The target is a bacterial HutD family protein, or possibly one domain of it: MQSINADQVPPQAWRNGGGRTRELLTLPAGTDWKLRVSLADIDADGPFSAFAGVERRFAVVQGAGVRLTFNEGERTLRPGDAPLRFDGAEAPHCTLVNGPTRDLNLMLRGGAGTMRAVQAGEWWHEGFEQRGLFTLVPGRWQTEPMGAGEDRIGHPVAAHTLLWGLPDGPCRFVPDDAAALGGWWLGFSERPA

The starting design is a minibinder of 63 residues: ELDLNDPEDRAYYDYMQERFIAEAKEELAKLGLEWGKKEAHAVAEKFADKFEEKHGPLPDFYI

The two are predicted to dock like this:
Amino acid sequence: MQSINADQVPPQAWRNGGGRTRELLTLPAGTDWKLRVSLADIDADGPFSAFAGVERRFAVVQGAGVRLTFNEGERTLRPGDAPLRFDGAEAPHCTLVNGPTRDLNLMLRGGAGTMRAVQAGEWWHEGFEQRGLFTLVPGRWQTEPMGAGEDRIGHPVAAHTLLWGLPDGPCRFVPDDAAALGGWWLGFSERPA
Amino acid sequence: ELDLNDPEDRAYYDYMQERFIAEAKEELAKLGLEWGKKEAHAVAEKFADKFEEKHGPLPDFYI
């Protein structure tokens, strides 16, 4: 299992100056990835990039939200909304609702995947060849069966952390602040069923 | 050309990115524009093209 602290990943500026991206994970590593997880800071209105052959999932992590304009219509996303799934070849225009956002991206070249909001304390049991958790807040994550001691109360994890390679079977995340949106479960299988 | 998983290539990339942003800010200021603002996007992209012609391409990062 890998643990990536997003705050320690150096951001890379976009050419137009409209924001920055932290590439948290590629599988395989490098430019010919099948799975990419990234965290983007959007500072100004502007276009999304087009990614032919890529399926995207997108969620607003922080900020007031974005309004995405597609050829067929408009979608507004705010923190806490379900992730938006769209074809990467669509390059929507992004309008900030009110000020900058931070946003989580899951991108797939083939295969199957998911991005789902954490329900605090609820067990997540969808099966994928590889699974992860991105945290917004500090908390504890658990797997079944739980061990004694620290395993009984869960494993601590800091805010803004990508855990990748979760053990098979049910997992849950309990934020230290029970009212907070905790993060997202991520799943990836290289070959779809 | 650059492998951002190679520490030496990453250090070169980070240095060149910082240099690009600094030079772009200077050019934008001559036009009364501010880095990171919507009004500066097109000019910043044109300067990025010139910078890459001189120094070679850098990987773009995307939303």

The site centres on a target loop running from P10 to G18. The binder's first helix lies against target P10, Q12 and A13, and its second against R15, N16 and G18. Binder D49 and D60 form salt bridges with target R15, while the binder's tail ends with I63 among target W14, I42 and F48. All structures and binding effects here are predicted rather than measured. Each trial makes one or more replacements in the best design so far, called the reference.

So if I introduce G36Y, does predicted binding go down? Yes, it drops sharply. Binder G36 sits in a loop, just grazing target G17 and A44, and with tyrosine there the binder cannot be placed reliably. The loop may need the backbone angles that glycine allows, or may lack room for a ring. G36 stays.

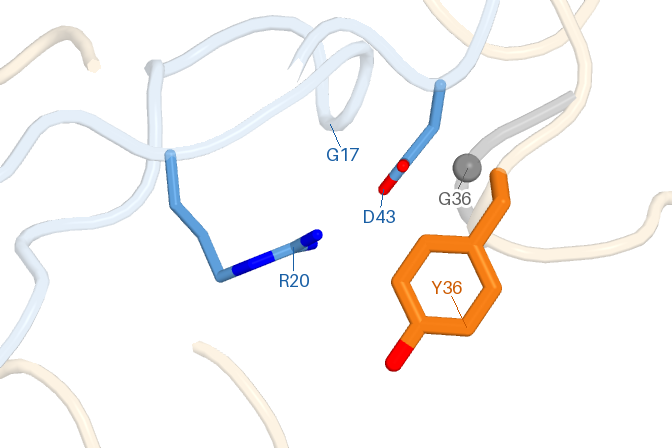
G36Y, laid onto the reference pose near target G17, R20 and D43, with the old side chain gray, the new one orange and target residues blue. Throughout, dashed lines are the polar contacts of just the one model drawn; the discussion ignores those that don't recur across predictions.

How would H41S change the modelled interaction with the target? It would weaken it. H41, on the binder's second helix, rests against target N16 and G18. The serine variant yields no trustworthy pose, but a plausible reading is that so short a side chain cannot cover the surface the ring covers. The replacement is dropped.

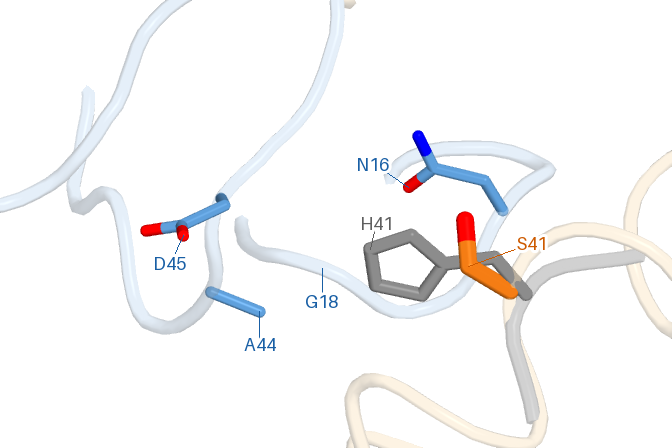
H41S beside target N16, G18, A44 and D45.

Is the W35Y variant predicted to bind the target more strongly? No, it appears to bind more weakly. The binder's loop residue W35 lies against target G17, where the absence of a side chain lets a flat ring approach the backbone. Tyrosine's smaller ring may fill that space less well, though the variant's placement is too uncertain to tell. W35 is kept.

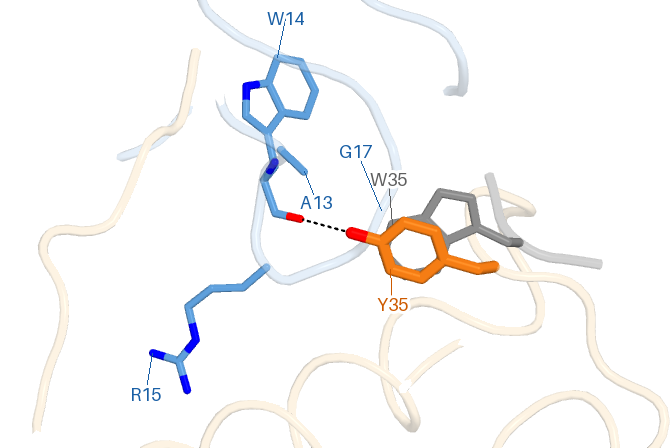
W35Y with target A13, W14, R15 and G17.

Does K38E weaken or strengthen the predicted association with the target? It strengthens it, and the variant becomes the reference. K38, early in the binder's second helix, only brushes target A44 and D45. Glutamate settles against target D45 and G46 and hydrogen bonds to H93, which seems to outweigh the like charge of D45 nearby. Elsewhere, binder R10 gains a hydrogen bond to the backbone of target P11, and binder Q17 leaves target Q12.

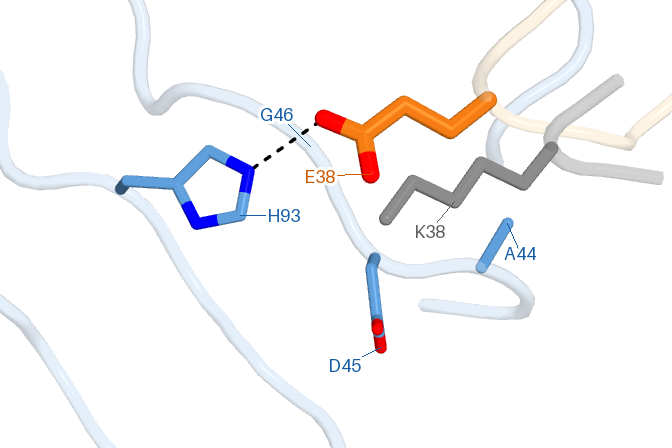
K38E among target A44, D45, G46 and H93.

How is the computed favourability of binding affected by R10N+E45L+I63L? It goes down, so none is kept. In the first helix, N10 loses arginine's bond to target P11 and hardly reaches P10. In the second, L45 touches target R15 as well as N16. In the tail, L63 still meets target W14, I42 and F48, but loses A40 and a backbone hydrogen bond with S49. At target R15, binder D49's salt bridge disappears and binder L58 gains a backbone bond. No single replacement can be blamed.

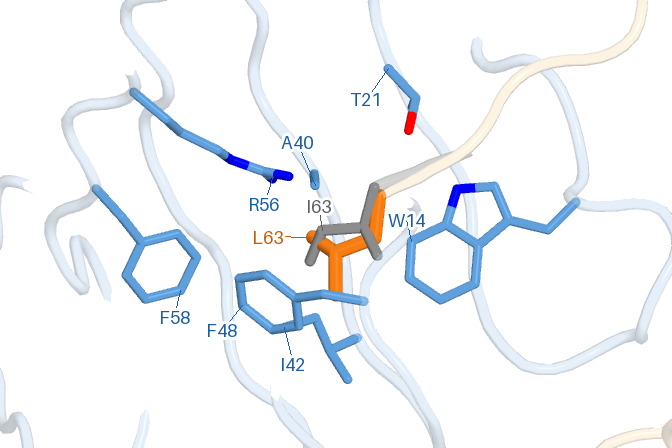
I63L surrounded by target W14, A40, I42, F48 and R56.

If I introduce H41F, does predicted binding go down? No, it goes up, and F41 joins the reference. The histidine at this point contacts only target N16, whereas phenylalanine spans N16, G18 and P47. Taken with the serine result, this suggests that the position rewards a broad, nonpolar ring able to reach both target loops.

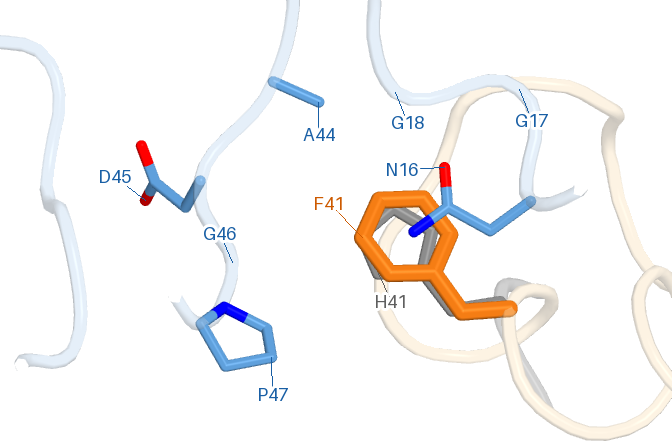
H41F with target N16, G18 and P47 and their neighbours.

How would E38P change the modelled interaction? It would weaken it, so E38 remains. Proline touches target A44 but gives up glutamate's contacts with D45 and G46 and its hydrogen bond to H93. Binder F41 also slips off target P47. The likely cost is a looser hold on this patch, since proline has neither glutamate's reach nor its polar tip.

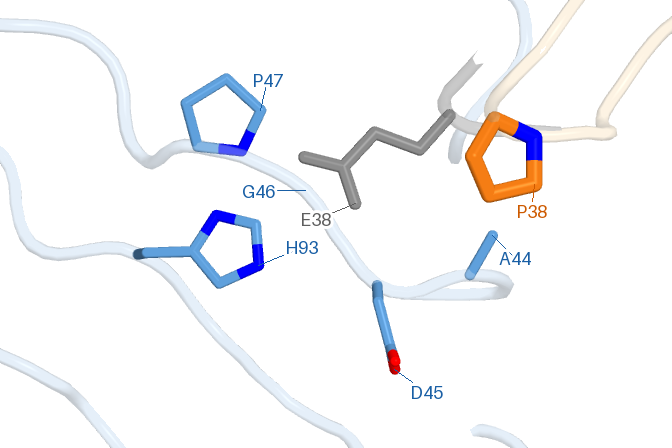
E38P near target A44, D45, G46, P47 and H93.

Is the Y62W variant predicted to bind more strongly? No, it appears comparable, and the reference keeps Y62. Either ring in the binder's tail lies against target S49 and F51, with the backbone bonded to target T21. Tryptophan adds a backbone hydrogen bond to target R36, but binder L4 leaves target Q12 and binder R10 loses its bond to target P11. These changes may cancel.

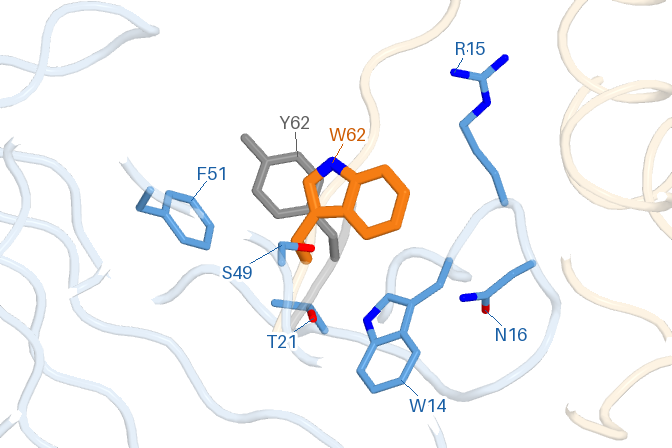
Y62W with target W14, R15, N16, T21, S49 and F51.

Does D60Y weaken or strengthen the predicted association? It does neither to any clear degree, and is not carried forward. Tyrosine in the tail still leans on target R15 but cannot form aspartate's salt bridge, while binder E45 gains a backbone bond to that arginine. This particular charge pair seems dispensable, as exposed salt bridges often are because water competes for both partners.

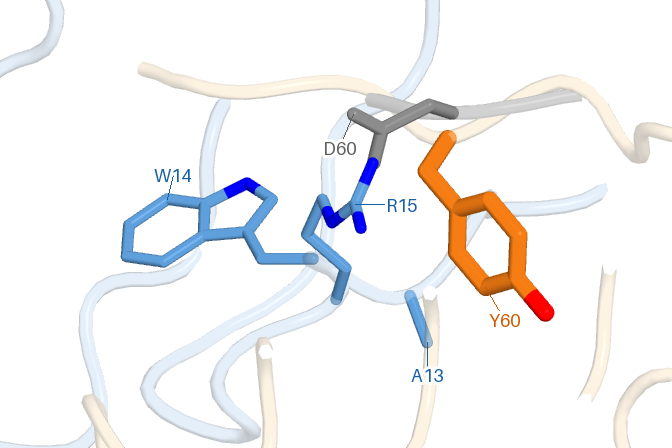
D60Y beside target A13, W14 and R15.

How is the computed favourability of binding affected by G36N? It falls steeply, and glycine stays. N36 makes a backbone hydrogen bond with target G17, which glycine only grazes, yet binder L4, R10 and D60 lose contacts with target Q12, P11 and R15 respectively. With tyrosine also faring badly, it seems that a side chain here distorts the loop or shifts the whole binder.

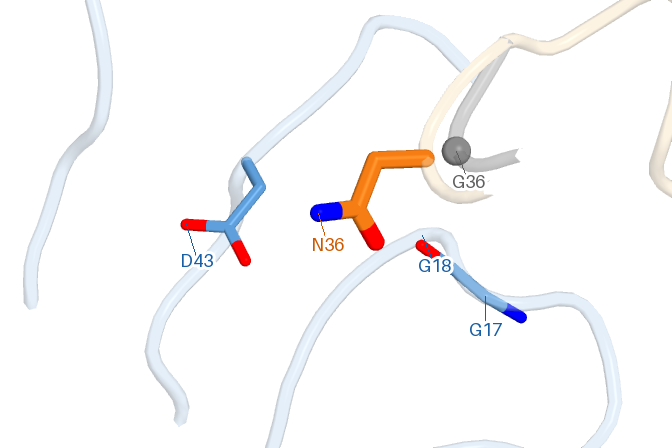
G36N near target G17, G18 and D43.

So if I introduce L4T+E52D+F61L, does predicted binding go down? No, it goes up, and all three enter the reference. Near the binder's N-terminus, T4 touches target Q12 more lightly than leucine does. In the second helix, D52 keeps glutamate's salt bridge to target R15, and in the tail L61 keeps phenylalanine's contacts with target Q12, T21 and E23. Target R15 loses its bridges to binder D49 and D60 but gains packing from binder F20 and L58, and binder E45 hydrogen bonds to target N16. Smaller side chains may let the binder settle differently, though their separate contributions are unknown.

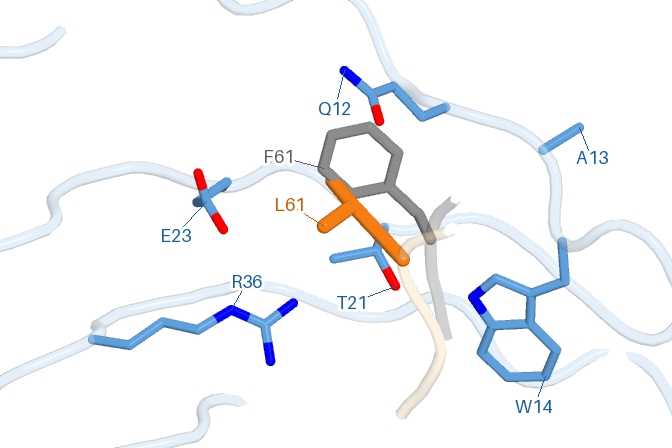
F61L among target Q12, W14, T21, E23 and R36.

How would Y13H+F20L+I21V change the modelled interaction? It would weaken it greatly, and the reference stands. All three replacements shrink side chains on the first helix. H13 only skims target P11 and Q12, where tyrosine rests against Q12. L20 loses target R15, V21 loses a faint contact with target A13, and binder L58 also comes off R15. The helix probably needs some of this bulk to reach the target loop, but the trial does not say which part.

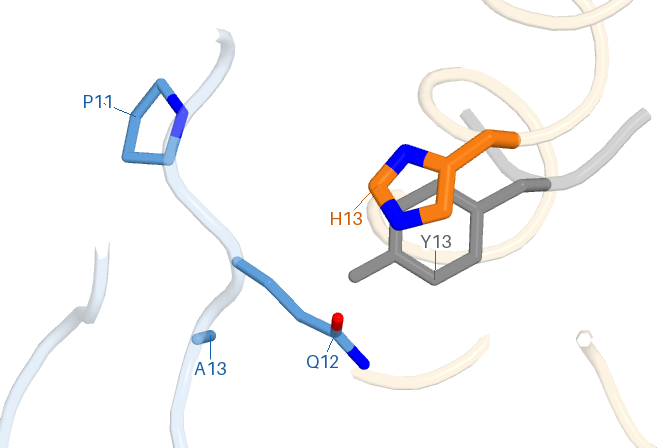
Y13H beside target P11, Q12 and A13.

Is the D60G variant predicted to bind more strongly? Yes, it appears to, and it becomes the reference. Aspartate lies against target R15, whereas glycine has little contact of its own. The gains are elsewhere: binder L58 makes a backbone hydrogen bond to target R15, binder P59 meets target Q12, and binder Q17 meets target A13, although binder Y13 leaves Q12. Glycine's flexibility may let the tail follow the target more closely.

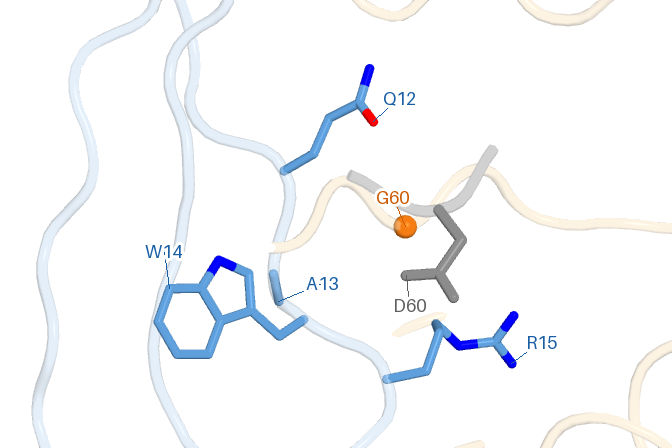
D60G with target Q12, A13, W14 and R15.

Does D52Q weaken or strengthen the predicted association? It weakens it severely, leaving no dependable pose, so D52 is kept. Glutamine is polar but neutral and cannot replace aspartate's salt bridge to target R15. With the bridges from binder positions 49 and 60 gone, this charge pair probably matters a great deal.

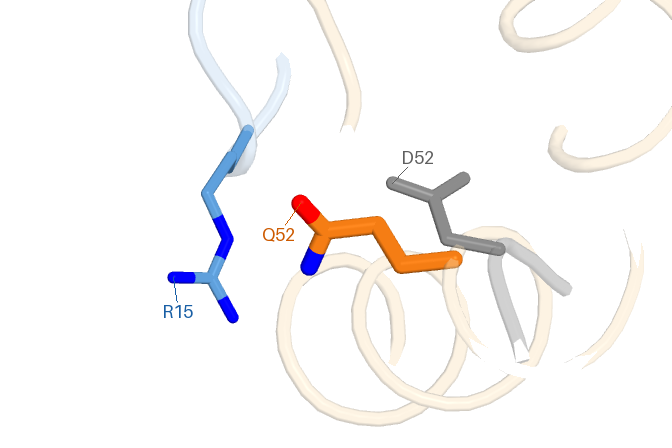
D52Q and target R15.

How is the computed favourability of binding affected by D52R+L61M+Y62A? It goes far down, and all three are discarded. In the reference, D52 pairs with target R15, L61 makes backbone bonds to target Q12 and W14, and Y62 now lies along target W14, R15 and N16. The variant cannot be positioned with confidence. Facing R15 with another positive charge and removing the tyrosine ring are both plausible costs, but neither can be separated from the methionine's effect.

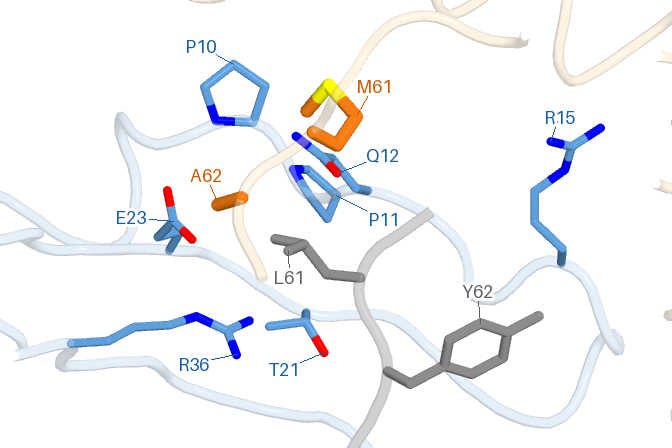
Y62A and L61M, laid onto the reference pose, near target Q12, R15, T21 and E23.

If I introduce T4Y, does predicted binding go down? Yes, it drops, and T4 stays. In the current reference, threonine both touches target Q12 and hydrogen bonds to it, while tyrosine keeps only the touch. Binder Y13 and Q17 also lose their contacts with target A13, and binder P59 leaves Q12. The large ring may push these neighbours out of place.

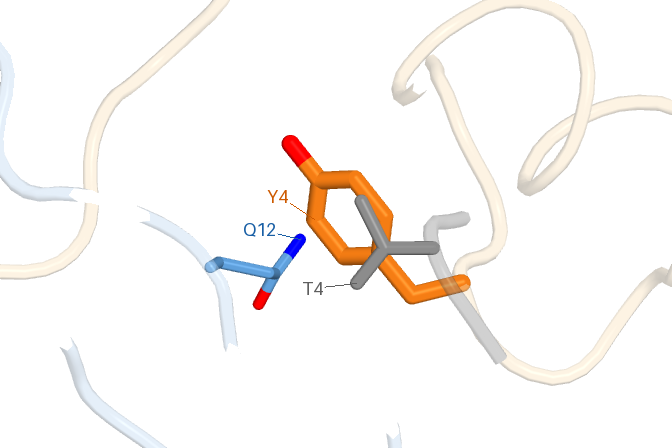
T4Y beside target Q12, with the reference binder laid onto the new pose.

How would F20A change the modelled interaction? It would weaken it greatly, so F20 is retained. Phenylalanine reaches from the first helix to target R15, whereas alanine makes no lasting target contact. Binder L58 loses its backbone bond to R15, and binder Y13 its bond to target A13. Aromatic rings pack well against arginine, and this one may also brace the binder's fold. The result suggests that F20L contributes to the earlier triple's poor showing.

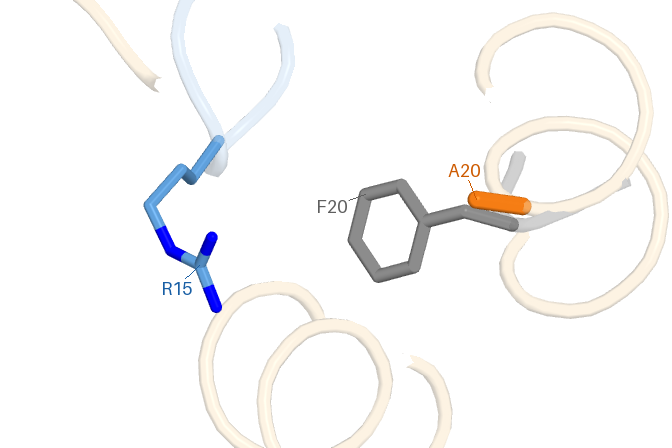
F20A and target R15.

The best design overall carries L4T+K38E+H41F+E52D+D60G+F61L. It has a confidently modelled interface and is predicted to bind far better than the start.

Its sequence is: ELDTNDPEDRAYYDYMQERFIAEAKEELAKLGLEWGKEEAFAVAEKFADKFDEKHGPLPGLYI

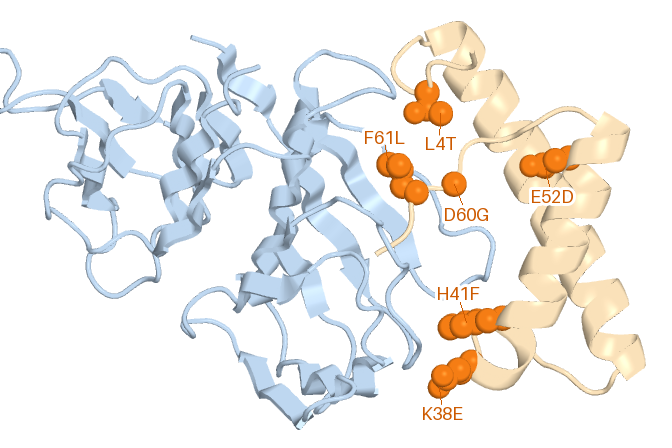
The whole final complex, with the target pale blue, the binder pale orange and side chains that differ from the start as orange spheres.

The predictions favour a binder that surrounds target R15, with an acid at binder position 52, an aromatic ring at 20, and tail residues L58 and Y62 alongside. On the neighbouring patch they favour phenylalanine at 41 over target N16 and G18, tryptophan at 35 against target G17, and glutamate at 38 bonded to target H93. Threonine at 4 suits target Q12, and I63 sits in the hydrophobic pocket of target W14, A40, I42 and F48, although no trial changes it alone.

They also favour glycine at binder positions 36 and 60, probably for the backbone shapes it permits. The things to avoid are a side chain at 36, a neutral or positive residue at 52, proline at 38, a bulky ring at 4, and smaller side chains in place of the rings at 20, 35 and 41.